The binder covers a mixed surface on a metal-binding protein from Chloroflexota: one side of a short helix, the strands beside it and several neighbouring loops. The binder is a nanobody, with both chains numbered sequentially rather than by an antibody scheme. All structures and binding changes here are computed, not measured.

Target: MRLGRKVSLGILGILFLIGCQGSSPSAQQGSPLAKEVVTVYRTPRCGCCGEYIRYLRDHDVAVHVIEQDDLTPLKQQWGIPESMRSCHTSRVGPYVVEGHVPLEAIARLLKERPNARGIALPGMPPGSPGMGGSRAGPLTIYLLTADGQARPWMEW

Starting binder: DVQLQESGGGSVQAGGSLTLSCTASGLTSGYYDMGWYRQAPGKERELIATILYDGIPLYKDSVQGRFIITRDNTGDNTKSTVTLQMNRLKPEDTAVYYCNTLNVLTVRQTWGQGTRVTVSS

Predicted complex (target, then binder):
Amino acid sequence: MRLGRKVSLGILGILFLIGCQGSSPSAQQGSPLAKEVVTVYRTPRCGCCGEYIRYLRDHDVAVHVIEQDDLTPLKQQWGIPESMRSCHTSRVGPYVVEGHVPLEAIARLLKERPNARGIALPGMPPGSPGMGGSRAGPLTIYLLTADGQARPWMEW
Amino acid sequence: DVQLQESGGGSVQAGGSLTLSCTASGLTSGYYDMGWYRQAPGKERELIATILYDGIPLYKDSVQGRFIITRDNTGDNTKSTVTLQMNRLKPEDTAVYYCNTLNVLTVRQTWGQGTRVTVSS
């Protein structure tokens, strides 16, 4: 039997993939994401939804996927303002995560645990996780307040 | 199919309180949000309070601090009862209140028949 099992090589493989995402948090040991399952609600033929799920899984985040043709009732009931909406919606612990939110923002959310509904990155900005292209500048991530409003919370 | 049984409506003077109740049966999992929408004459139906499947409440701003939504914790995933305690009622709270369930696994809703609440000045 060989010493130094392939399980370690699997983790090393993820480290090589981090080359482009070197500053991005992951679900590795000690991360607040290590204890969480991200539930992603998407429509069936949404390509950028699939790429966001891949982004999460590439960082060892546990993902549960729910497909439905119309997410509007869910977004409405979860208090996501129309101006904040994107192609998909996620749930992480007690929080809503709307859109192509980078793992840095989710990690901060889980660390700080604000008294809020969750966070949002509206639309599908170029260069956001799961989207092609490059960011033209910082992206504003909004806090979704308990009363159904949104305000700037983080720049990424 | 989900069945909803609503109770608790009626008439009250401004400043009074009412409690609405809604029991959902025929649930297939623990993954249902439940709550109330209301509709005043000539207005759109609006979400006023919901309690998510994991127990987190959400309130419309105009009822925050006056209305309290709670869900029983029976451990039986085929039934759930939610209550809406409505305090410091105002004439503008007059509406038909509709219990709602949302299956978060299928994104399907079920609606109650509606319960009339009248608040007199």

At the outset, the binder's CDR1 and framework meet target Q77 and W78, CDR2 reaches R91, P94 and R117, and CDR3 lies against Q68, P73, L74 and Q77. Each variant is built on the incumbent, the best design so far, and compared with it.

## L58F

L58F renders the binder neither more nor less potent in the prediction. The phenylalanine rests on target R117, as this CDR2 leucine does, while binder D61 and Q109 lose their contacts with target D147 and P73. The ring seems to add nothing, and leucine stays.

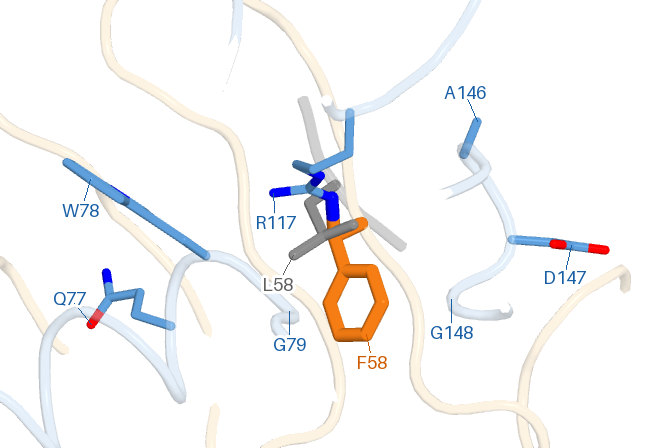
L58F near target R117 and A146, with the old side chain gray, the new one orange and target residues blue. The close-ups each come from a single predicted structure, whose polar contacts are dashed; the text counts only contacts that most of the models share.

## V107F

The V107F variant shows poorer predicted binding. In CDR3, valine sits against target Q68 and P73, whereas the variant has no reliable placement on the target. A ring may be too bulky here.

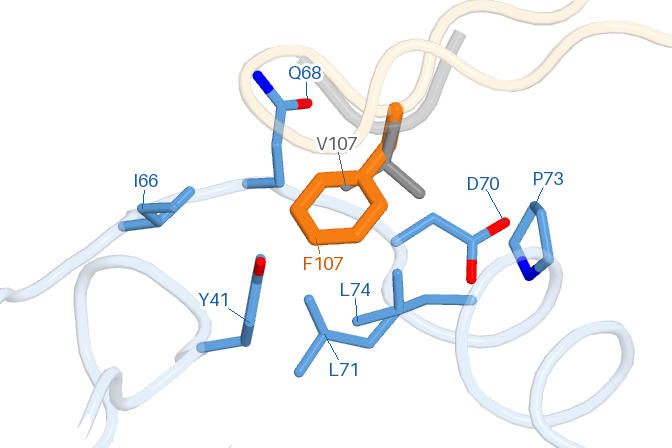
V107F laid onto the earlier pose, near target Q68, P73 and L74.

## L105W

L105W is a predicted regression from the incumbent. This CDR3 leucine only grazes target I66 and Q68. Tryptophan offers more surface but yields no dependable complex, so the sparse contact need not signal room for a larger residue.

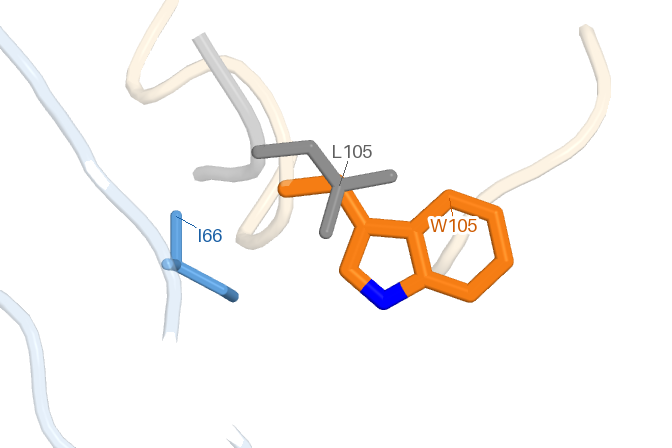
L105W beside target I66.

## L102I

L102I lowers the binder's expected potency. The CDR3 leucine nestles against target P73, L74 and Q77, but the isoleucine variant's position is uncertain. The two residues are isomers, which suggests that shape matters as well as hydrophobicity.

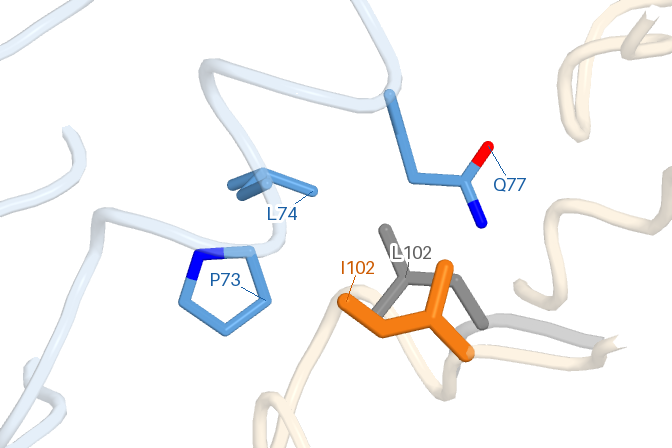
L102I with target P73, L74 and Q77.

## D33R

The D33R variant is predicted to bind more weakly. The CDR1 aspartate hydrogen-bonds to target W78. Arginine is longer, oppositely charged and unable to accept such a bond, which may be why no convincing complex emerges.

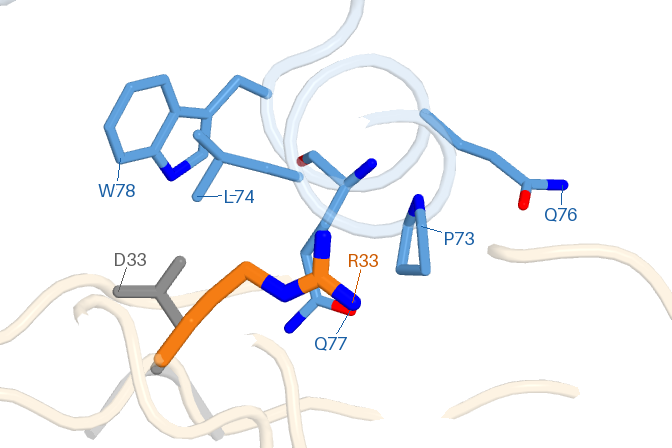
D33R laid onto the earlier pose, near target Q77 and W78.

## I56V

With I56V, computed binding stays about level with the incumbent. This CDR2 isoleucine leans on target P94, which the shorter valine scarcely reaches. That contact apparently contributes little at this stage, and isoleucine is retained.

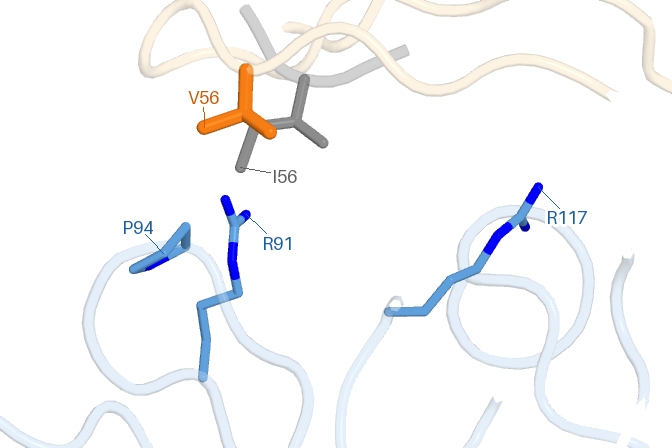
I56V with target R91, P94 and R117.

## D33S

D33S makes the binder less potent in the model. Serine cannot be too bulky, yet the variant has no trustworthy pose. It probably lacks the reach or charge with which aspartate engages target W78.

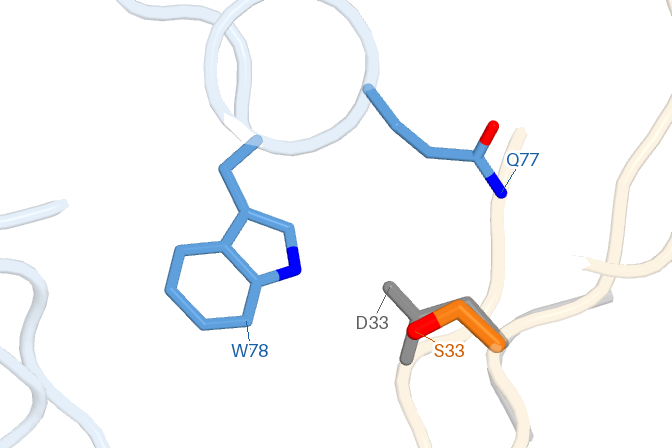
D33S laid onto the earlier pose, near target Q77 and W78.

## Y53F

The Y53F variant shows weaker modelled binding. The CDR2 tyrosine just brushes target W78 and R91, yet removing its hydroxyl leaves the binder's placement in doubt. These faint contacts do not explain the result.

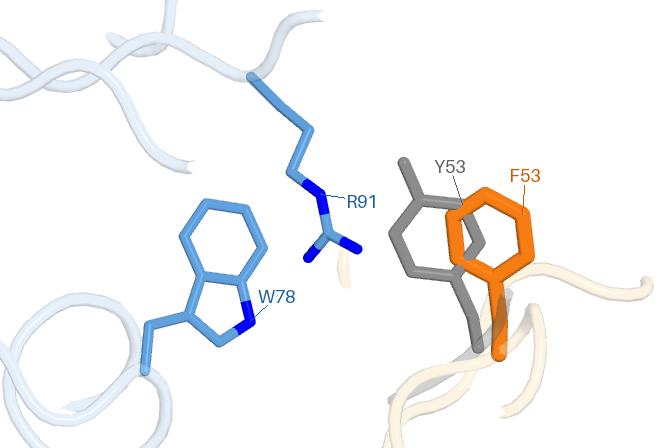
Y53F laid onto the earlier pose, near target W78 and R91.

## D54Q

D54Q is a large predicted improvement on the incumbent. The CDR2 aspartate forms a salt bridge with target R91, whereas the neutral, longer glutamine lies against P94. Binder Q109 also loses touch with target P73. Giving up the ion pair may let the binder settle differently, though this contact alone hardly accounts for so large a gain. The variant becomes the incumbent.

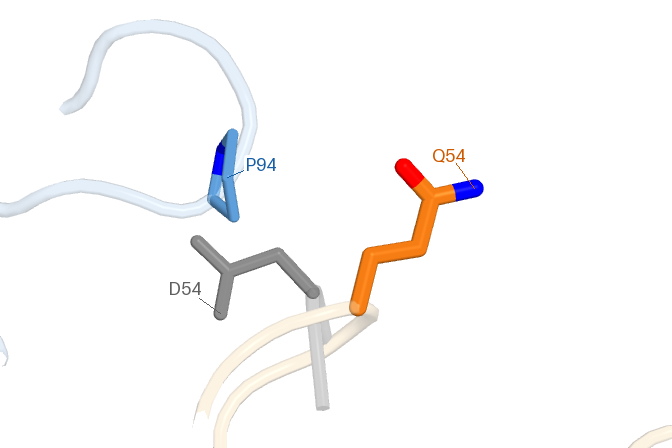
D54Q beside target P94, with the old binder laid onto the new pose.

## L58N

L58N raises the binder's predicted potency. In place of leucine's contact with target R117, asparagine hydrogen-bonds to the backbone of Q76 and fits against G79. A short amide plausibly suits this helix end, where backbone groups are exposed.

Elsewhere, binder T50 gains a hydrogen bond to the target's Q77 backbone, and binder Y31 meets G93 and P94. Binder Y53 leaves target R91, and binder N100 loses a hydrogen bond to Q77. The substitution is carried forward with D54Q.

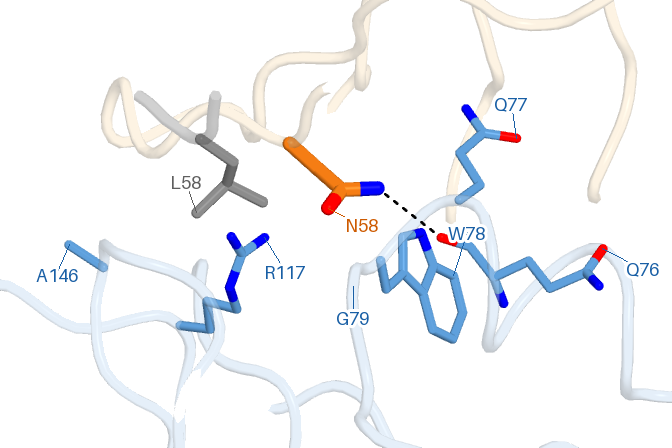
L58N among target Q76, Q77, G79 and R117.

## V107W

The V107W variant shows much poorer predicted binding. In the current incumbent, valine packs against target Y41 and I66. Tryptophan, like phenylalanine earlier, gives no credible complex, strengthening the inference that space is limited.

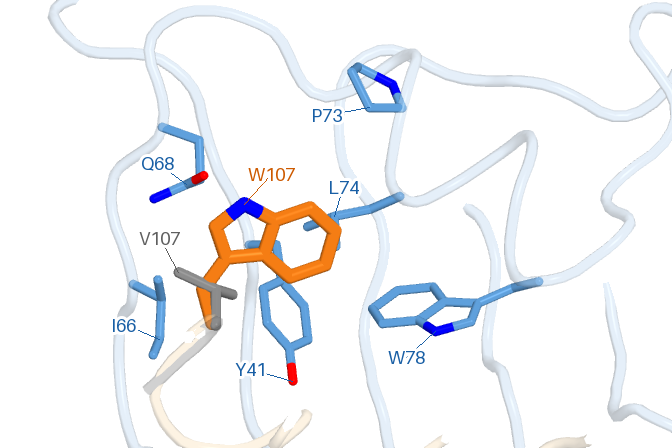
V107W laid onto the earlier pose, near target Y41, I66 and L74.

## D33Y

D33Y falls far behind the incumbent in computed binding. The aspartate now pairs with target R91 as well as hydrogen-bonding to W78. Tyrosine cannot form that salt bridge, and the variant's pose is unresolved. Basic, small and aromatic replacements all fare worse, suggesting a need for the carboxylate.

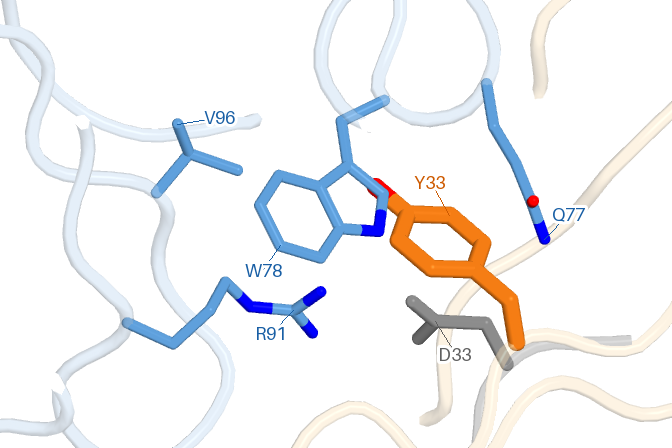
D33Y laid onto the earlier pose, near target W78 and R91.

## V104F

V104F renders the binder more potent in the prediction. Both residues at this CDR3 position make a backbone hydrogen bond to target Y41 and pack against R91. The ring may cover the arginine more fully, as aromatic faces pair well with its flat, charged end. Binder L102 gains contact with target Q77, while binder Y31 leaves G93 and P94. The substitution joins the incumbent.

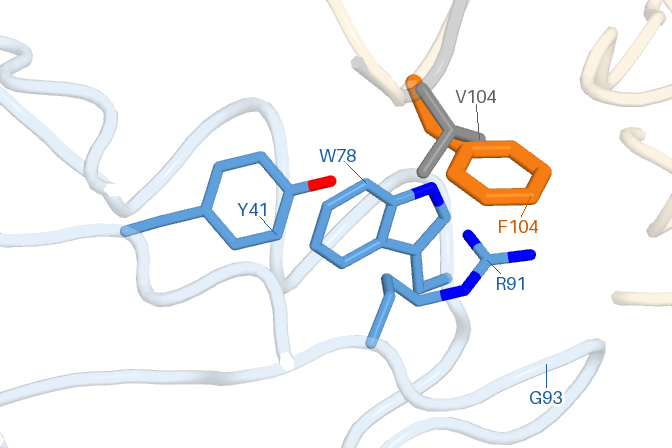
V104F with target Y41, W78 and R91.

## Q54M

The Q54M variant is expected to bind far more weakly. In the incumbent, glutamine both rests on target P94 and hydrogen-bonds to the backbone of P94 and A116. Methionine, of similar length, touches P94 and Y95 but makes neither bond. Binder Y37 also loses its hydrogen bond to target Q77, while binder N58 gains contact with R117. Together with the aspartate result, this points to the value of a long, neutral amide.

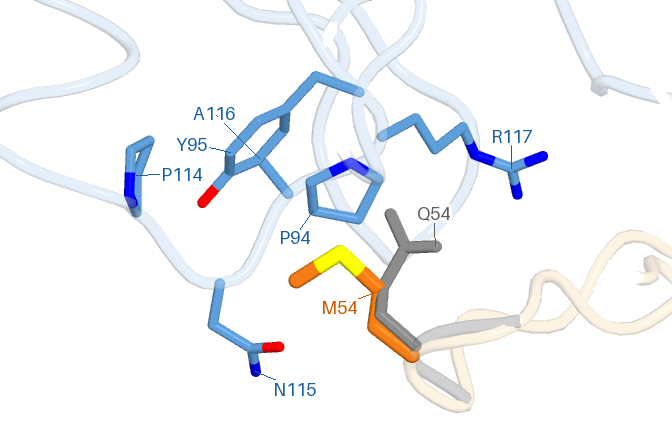
Q54M among target P94, Y95 and A116.

## L102Y

L102Y is a large predicted step back from the incumbent. Leucine contacts target L74, Q77 and W78, of which tyrosine keeps only L74. Binder V107 loses target Y41 and L74, and binder N58 loses G79, although binder Y31 regains G93. As with isoleucine, a different shape seems to fit the helix poorly.

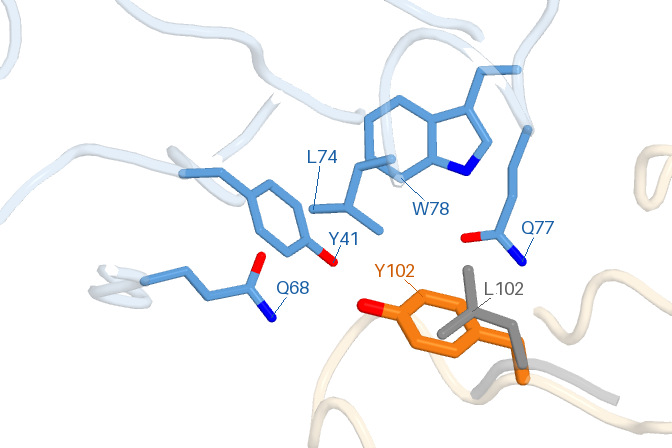
L102Y with target L74, Q77 and W78.

## N58R

N58R sharply reduces the binder's modelled potency. Arginine keeps the contact with target G79 and reaches R117 and G148, but its hydrogen bond goes to the backbone of G79 instead of Q76. In CDR3, binder L105 loses its backbone hydrogen bond to target H64, and binder V107 leaves Y41. The long side chain may shift the binder, and its charge may sit badly beside R117. Asparagine stays.

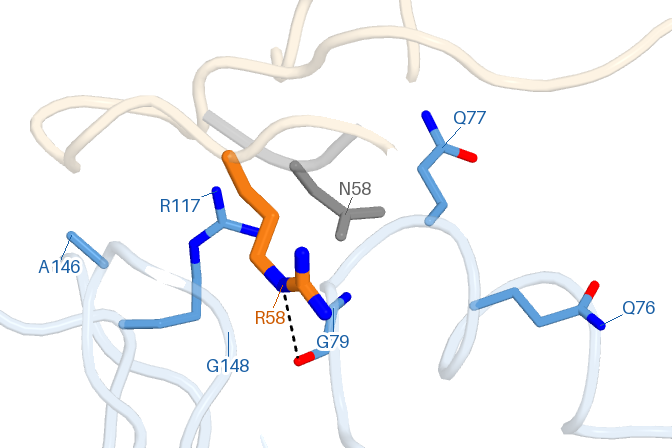
N58R among target Q76, G79, R117 and G148.

## The resulting design

The best design overall is D54Q/L58N/V104F, which has a confidently modelled interface and is predicted to bind far better than the starting binder.

Final binder: DVQLQESGGGSVQAGGSLTLSCTASGLTSGYYDMGWYRQAPGKERELIATILYQGIPNYKDSVQGRFIITRDNTGDNTKSTVTLQMNRLKPEDTAVYYCNTLNFLTVRQTWGQGTRVTVSS

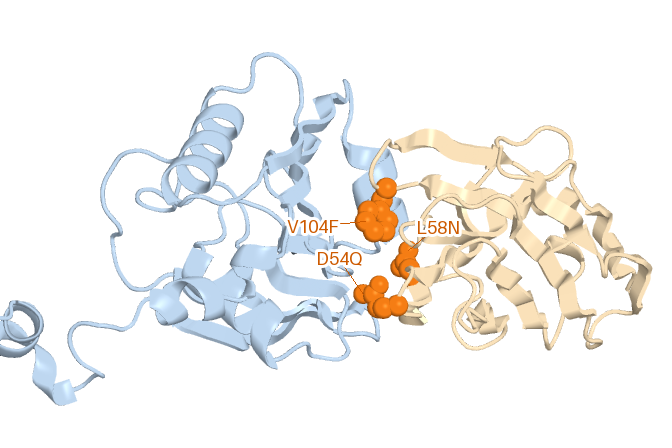
The whole final complex, with the target pale blue, the binder pale orange and the side chains that differ from the start as orange spheres.

## What this target asks of a binder

The predictions favor neutral amides where CDR2 meets target backbone: glutamine at binder position 54 for P94 and A116, and asparagine at 58 for Q76. They also favor aspartate at 33, serving target W78 and R91, and tyrosine over phenylalanine at 53, for reasons the contacts leave open.

In CDR3, the preferred residues are leucine at 102 against the target's helix, phenylalanine at 104 against R91, and compact valine at 107 against Y41, I66, Q68 and L74. The backbone of binder F104 and L105 hydrogen-bonds to target Y41 and H64. Binder Y37, L47 and T50 surround target Q77, and L52 lies on W78 and R117, although no variant tests these four positions.

The predictions argue against replacing binder D33 or L102, placing large rings at 105 or 107, using aspartate or methionine at 54, or putting arginine at 58. Of the aromatic substitutions tried, only the one at 104, facing target R91, improves predicted binding.